The target is a UspA domain-containing protein from Liquorilactobacillus vini.

Its sequence: MMKENQPPQLLVCLSNSASNRQTLRLAADLAAGRQAKLSGIYISQSSTLVNDPGLLANFRLAEDLGMKITILYGTDRVHLLSEYAKQKKITTLIYERGYLKG

The starting nanobody, numbered sequentially along the chain: QVQLVESGGGSVQAGGSLRLSCAASGSNFSNYNMGWFRQAPGKEREGVAALIPILGLTYYANSVKGRFTVSLDNAKNTVYLQMNSLKPEDTALYYCAATRHFSLDALNPDVYDYWGQGTQVTVSA

Every structure and outcome described here is a computed prediction, and none has been measured in an experiment.

## Methionine at 104

What does Leu104Met do in the nanobody's CDR3 loop? The starting design has no reliable pose, so the leucine has no known partners. Predicted affinity holds level, and the start remains the working design. Trading one greasy side chain for another leaves the binder's placement unresolved.

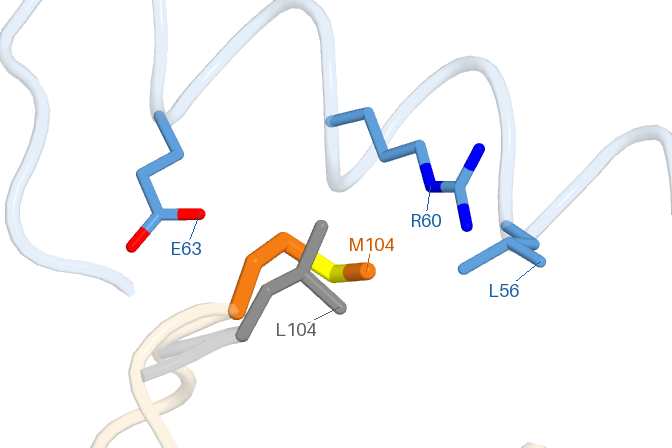
Leu104Met near target Leu56, Arg60 and Glu63, with the old side chain gray, the new one orange and the target's residues blue. Dashes in these pictures mark polar contacts in a single prediction; a bond that most other predictions lack is treated as absent in the text.

## Moving an arginine

How about Arg100Ile + Leu104Arg, at two CDR3 positions with no established contacts? The pair brings a predicted gain and becomes the working design.

A defined pose appears. Ile100 rests on target Thr70 and makes a backbone-to-backbone hydrogen bond with Ile71, both in a strand. Arg104 forms salt bridges to the target's helical Glu63 and Asp64, and its backbone also bonds to Glu63. Positive charge plausibly suits this acidic patch, though the credit can't be divided between the mutations.

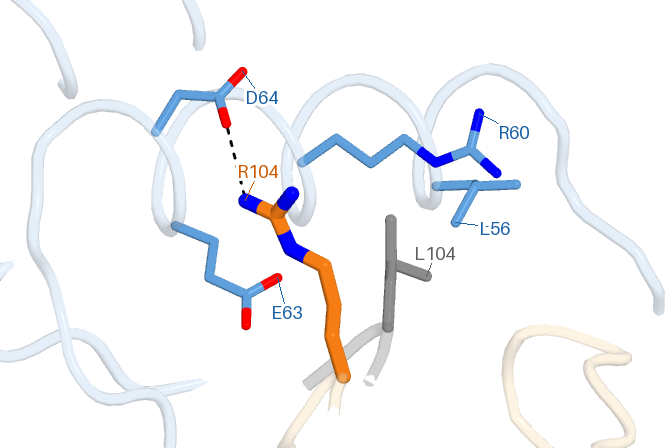
Leu104Arg with target Leu56, Arg60, Glu63 and Asp64.

## Leucine at 101

What happens with His101Leu, where the histidine leans on target Thr70? Predicted affinity hardly moves, and His101 stays. The leucine only grazes target Ile69 and Thr70, suggesting that this side chain contributes little at this stage.

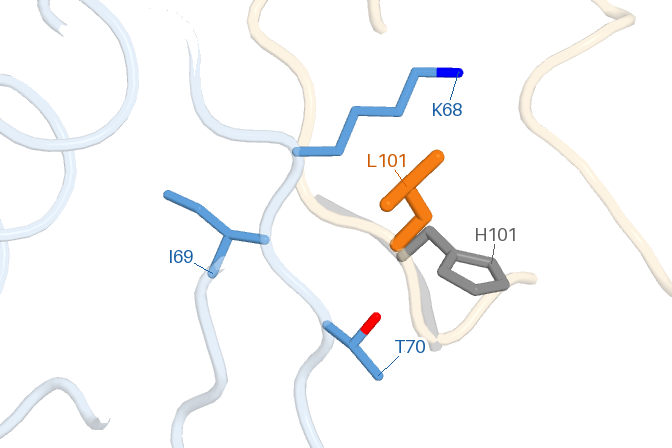
His101Leu beside target Lys68, Ile69 and Thr70.

## Leucine at 28, aspartate at 102

How does Asn28Leu + Phe102Asp fare? Asn28, in CDR1, touches target Tyr73. Phe102 lies against target Phe59, Glu63 and Ile69, and pairs its backbone with Ile69.

Predicted affinity falls sharply, and the variant is dropped. No dependable pose remains. A negative charge among hydrophobic residues and next to a glutamate is a likely cause, but the mutation at 28 could contribute.

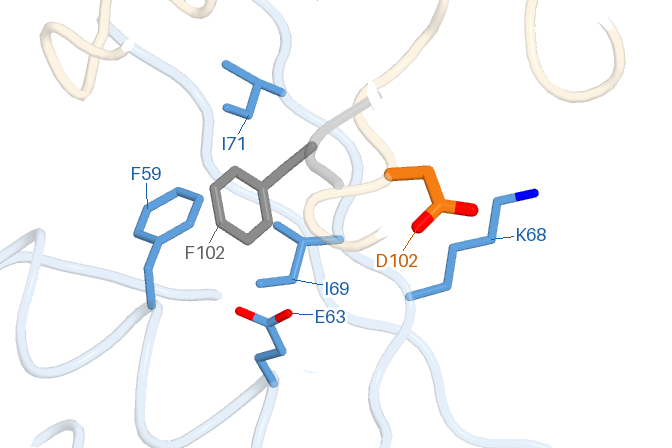
Phe102Asp among target Phe59, Glu63, Ile69 and Ile71.

## Histidine at 28, isoleucine at 102

And Asn28His + Phe102Ile, replacing the same neighbors of target Tyr73 and of Phe59, Glu63 and Ile69? This is another large predicted loss, so neither is kept. The pose again becomes uncertain. If position 102 is responsible, being hydrophobic isn't enough there, and a broad ring may be needed.

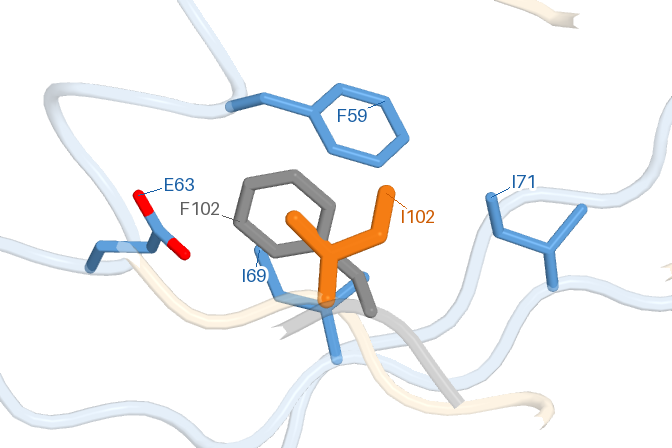
Phe102Ile among target Phe59, Glu63, Ile69 and Ile71.

## Tryptophan at 28

What does Asn28Trp do alone, at the contact with target Tyr73? Predicted affinity is essentially unchanged, and Asn28 stays. The tryptophan finds no lasting partner, so that contact looks dispensable. This points toward position 102 in the previous two losses, without proving it.

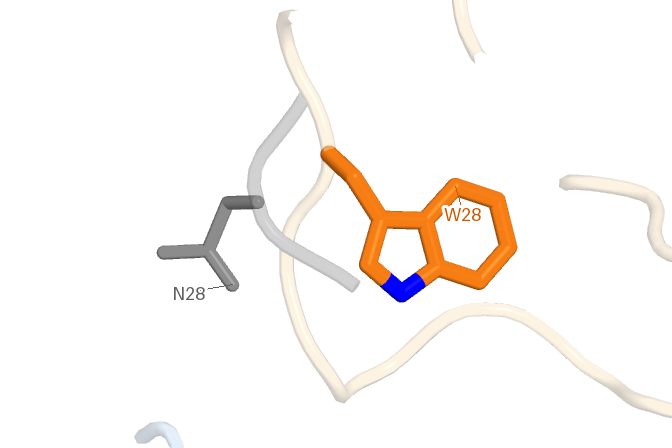
Asn28Trp, with the old binder laid onto the new pose and no target residue close enough to draw.

## Arginine at 100, tryptophan at 104

What about Ile100Arg + Arg104Trp? Ile100 sits on the target's strand at Thr70 and Ile71, while Arg104 pairs with Glu63 and Asp64. The result is a predicted loss, and the working design stands. The binder no longer settles into a clear pose. Tryptophan can't form salt bridges, which may explain this, though position 100 changes too.

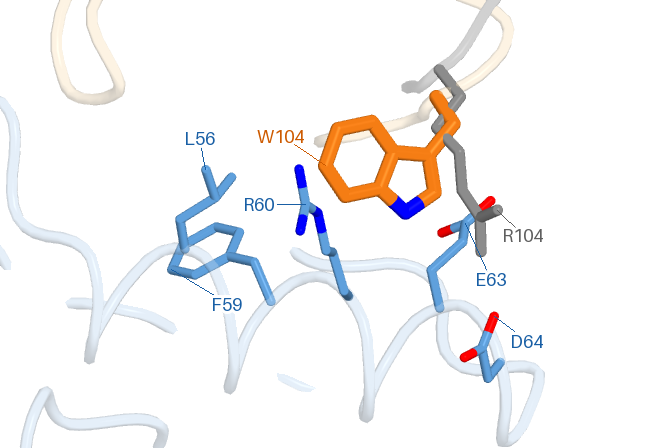
Arg104Trp near target Arg60, Glu63 and Asp64.

## Tryptophan at 102

What comes of Phe102Trp, which enlarges the ring lying against target Phe59, Glu63 and Ile69? Predicted affinity rises steeply, making this the working design.

Trp102 keeps those contacts and the backbone bond to Ile69, and also reaches target Arg60 and Ile71. Next door, binder Ser103 gains a hydrogen bond to target Glu63. The double ring probably fills the space between the target's helix and strand more completely.

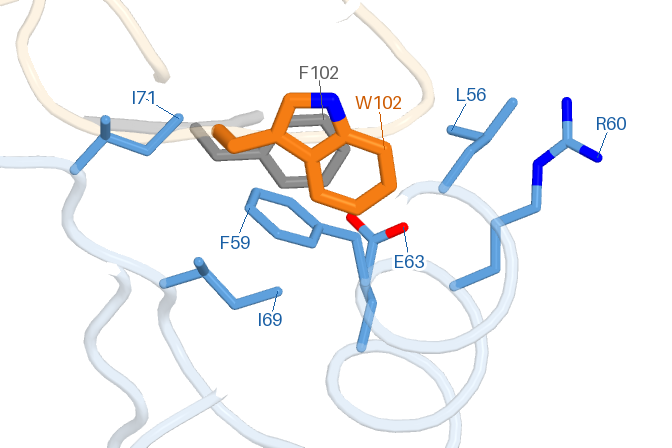
Phe102Trp with target Phe59, Arg60, Glu63, Ile69 and Ile71.

## Arginine at 31

Does Asn31Arg matter, where CDR1 touches target Tyr73? There is no real predicted change, and Asn31 is retained. Arginine meets the same tyrosine and picks up no partner for its charge.

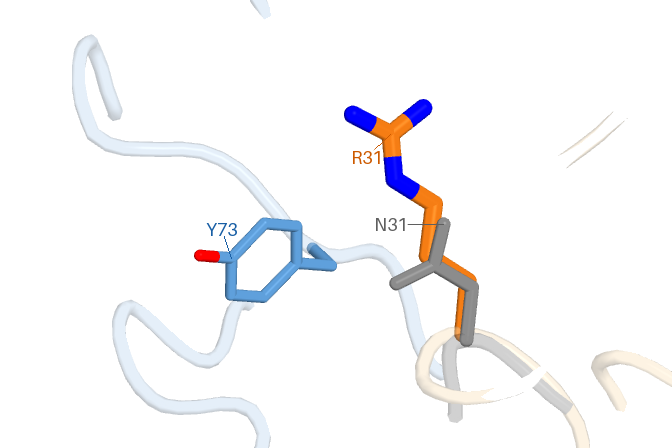
Asn31Arg beside target Tyr73.

## Leucine at 54, glutamine at 106

What follows from Ile54Leu + Ala106Gln? Ile54, in CDR2, contacts target Tyr42, Ser44 and Ile71, while Ala106 in CDR3 has no consistent partner. Together they give a predicted gain, and both enter the working design.

Leu54 lies along target Ile71, Leu72 and Tyr73, and Gln106 stays out of contact. Binder Leu55 trades target Leu55 for Ile71, and Asn31 stops packing on target Tyr73. Binder His101 gains a hydrogen bond to the backbone of target Ile69, and Trp102 reaches target Leu56. Leucine's different branching may reseat the loops, but it isn't tested alone.

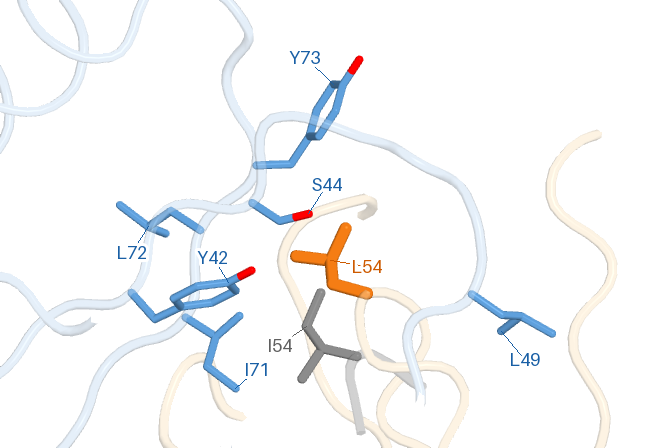
Ile54Leu with target Tyr42, Ser44, Ile71, Leu72 and Tyr73.

## Revisiting 100 and 104

How does Ile100Arg + Arg104Trp behave in this setting? Ile100 still meets target Thr70 and Ile71, and Arg104 now engages Arg60 as well as Glu63 and Asp64. Predicted affinity falls a long way, and the pair is discarded. With no trustworthy pose left, the intervening mutations apparently can't compensate for this swap.

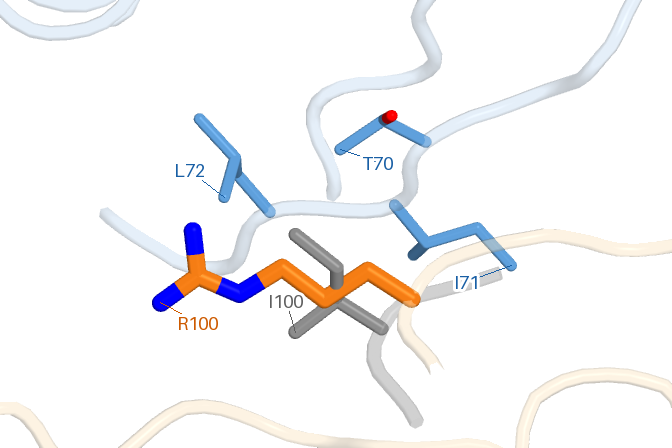
Ile100Arg beside target Thr70, Ile71 and Leu72.

## Revisiting 101

What does His101Leu do now that the histidine touches target Lys68 and hydrogen-bonds to Thr70 and the backbone of Ile69? The prediction is about even, so His101 remains. Leucine just brushes target Ile69 and Thr70, and Trp102 loses target Leu56. The contacts don't explain why this costs so little.

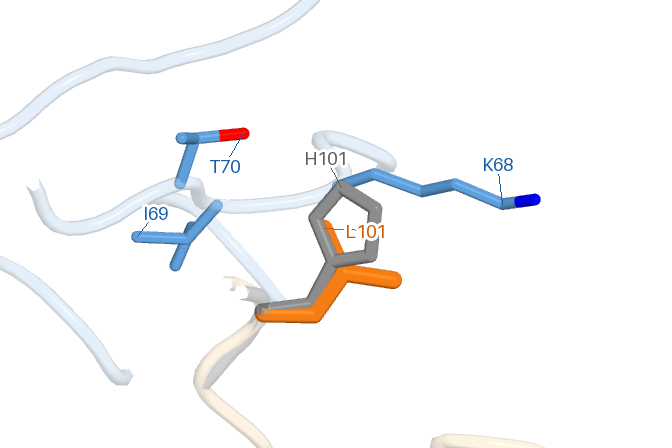
His101Leu near target Lys68, Ile69 and Thr70.

## Tyrosine at 104

What about Arg104Tyr alone, replacing the residue that engages target Arg60, Glu63 and Asp64? A large predicted loss follows, and the arginine stays.

Tyr104 still rests on target Arg60 and keeps its backbone bond to Glu63. The salt bridges vanish, along with the hydrogen bond to Arg60's backbone. This is the clearest sign that the acidic patch favors a positive partner.

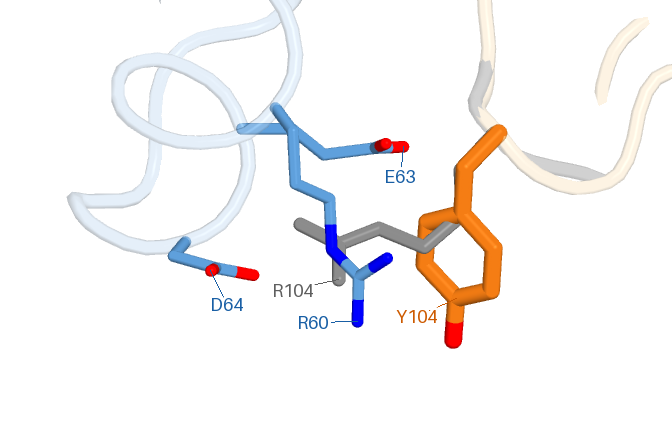
Arg104Tyr facing target Arg60, Glu63 and Asp64.

## Isoleucine at 57

Does Leu57Ile alter things where CDR2 meets target Leu56? Predicted affinity stays put, as does the working design. Isoleucine makes the same contact, though Trp102 loses its own with target Leu56. Either branched shape seems adequate here.

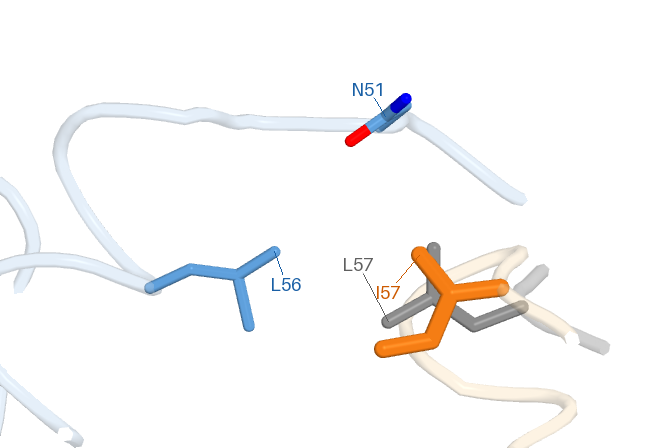
Leu57Ile near target Asn51 and Leu56.

## Valine at 100

What is the effect of Ile100Val, trimming the residue that lies along target Thr70 and Ile71? It yields neither a predicted gain nor a loss, and Ile100 is kept. Valine preserves both the packing and the backbone bond. Both residues branch close to the backbone and favor extended conformations, which may matter more than length.

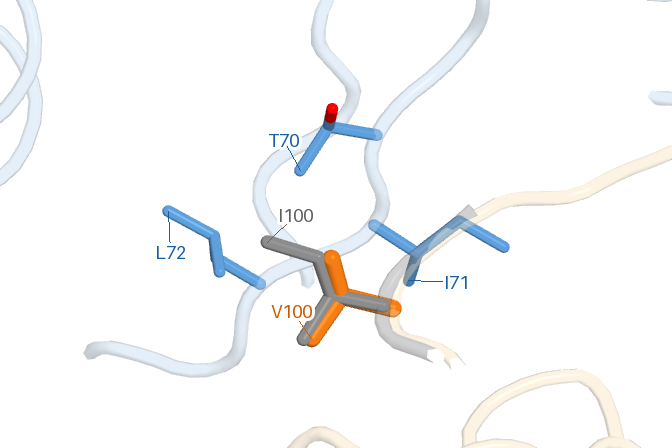
Ile100Val against target Thr70, Ile71 and Leu72.

## Phenylalanine at 55

How does Leu55Phe fare, where the CDR2 leucine contacts target Tyr42 and Ile71? Predicted affinity rises, and the mutation joins the working design.

The ring sits against the target's helix, on Leu55, Leu56 and Phe59. Binder Leu54 leaves target Tyr73 for Tyr42 and gains a backbone-to-backbone bond with Val50. Binder Asn31 packs on target Tyr73 again, giving up its hydrogen bond there and its contact with Leu72. The larger ring probably covers this hydrophobic patch better, and the loop's rearrangement may help.

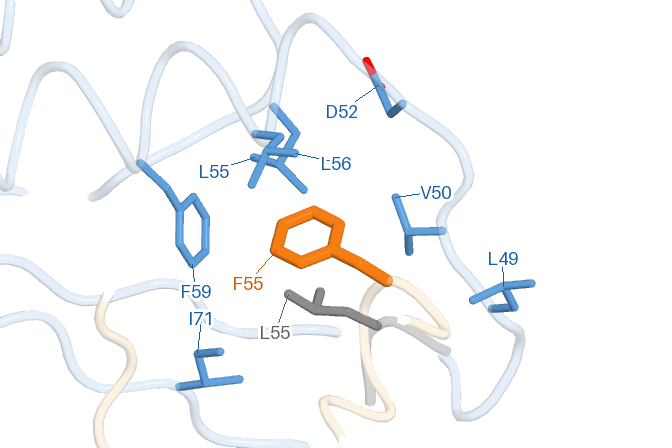
Leu55Phe with target Val50, Leu55, Leu56, Phe59 and Ile71.

## Arginine at 100, leucine at 101

What happens with Ile100Arg + His101Leu, two neighbors that run along the target from Lys68 to Ile71? Predicted affinity falls, and neither is adopted. Arg100 keeps the backbone bond to target Ile71 but packs on Leu72 instead of Thr70. Leu101 touches target Lys68 without the histidine's hydrogen bonds. Either change could be responsible.

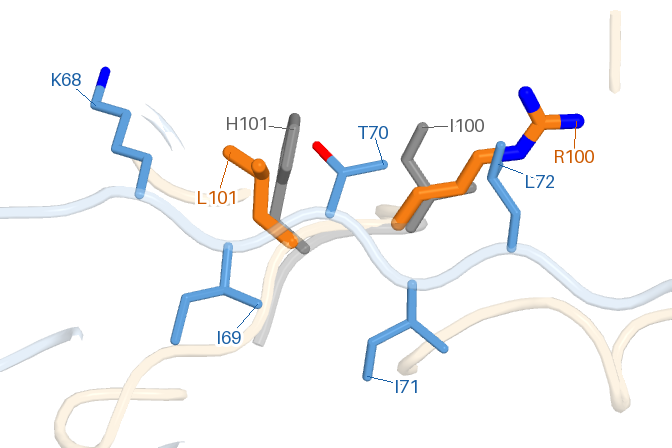
Ile100Arg + His101Leu along target Lys68 to Leu72.

## Position 101 alongside Phe55

And His101Leu by itself, with the histidine still touching target Lys68 and bonded to Ile69 and Thr70? This time it is a predicted loss, so His101 stays.

Leucine again only skims target Ile69 and Thr70, and the previous loss needn't be blamed on Arg100. The histidine's hydrogen bonds may count for more with Phe55 in place, but the contacts don't show why they were dispensable before.

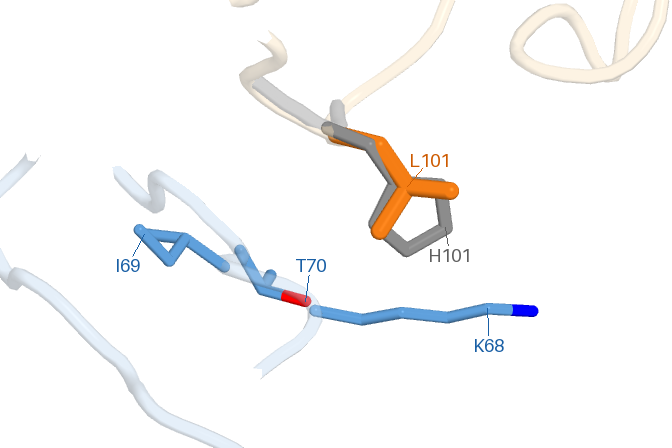
His101Leu next to target Lys68, Ile69 and Thr70.

## Tyrosine at 102

What does Trp102Tyr do, where tryptophan spans target Leu56, Phe59, Arg60, Glu63, Ile69 and Ile71? Predicted affinity falls heavily, and tryptophan is retained.

Tyrosine holds on to target Phe59, Ile69 and Ile71, backbone bond included, but loses Leu56, Arg60 and Glu63. Binder Arg104 also loses its bond to target Arg60's backbone. As with phenylalanine, a single ring seems too small to fill the site.

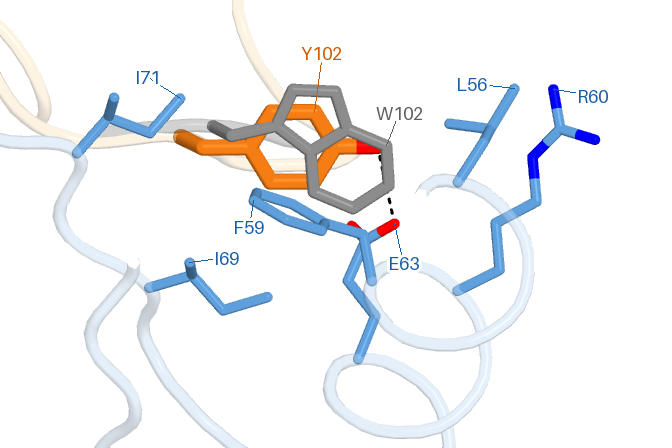
Trp102Tyr among target Leu56, Phe59, Arg60, Glu63, Ile69 and Ile71.

## What the target wants

The best design carries Ile54Leu + Leu55Phe + Arg100Ile + Phe102Trp + Leu104Arg + Ala106Gln. It shows a large predicted gain over the start, with a confidently modelled interface.

Its sequence: QVQLVESGGGSVQAGGSLRLSCAASGSNFSNYNMGWFRQAPGKEREGVAALIPLFGLTYYANSVKGRFTVSLDNAKNTVYLQMNSLKPEDTALYYCAATIHWSRDQLNPDVYDYWGQGTQVTVSA

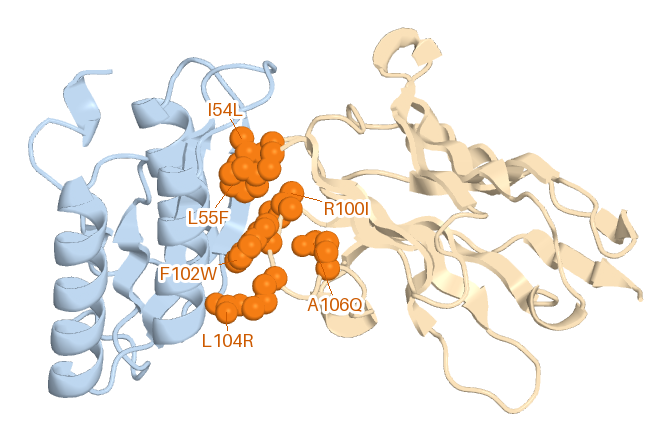
The final complex, with the target pale blue, the binder pale orange and side chains that differ from the start as orange spheres.

The predictions favor a CDR3 that pairs its backbone with target Ile69 and Ile71. Binder position 100 suits isoleucine or valine, and 101 does best overall with a hydrogen-bonding histidine. Position 102 wants tryptophan between helix and strand. Ser103 bonds to target Glu63, and 104 wants arginine facing Glu63 and Asp64.

In CDR2, they favor phenylalanine at 55 against target Leu55, Leu56 and Phe59, with leucine at 54 near Tyr42, Val50 and Ile71. The substitutions tried alone at 28, 31 and 57 make little difference, and Gln106 has no demonstrated role. Above all, the predictions argue against shrinking the ring at 102 or giving up the positive charge at 104.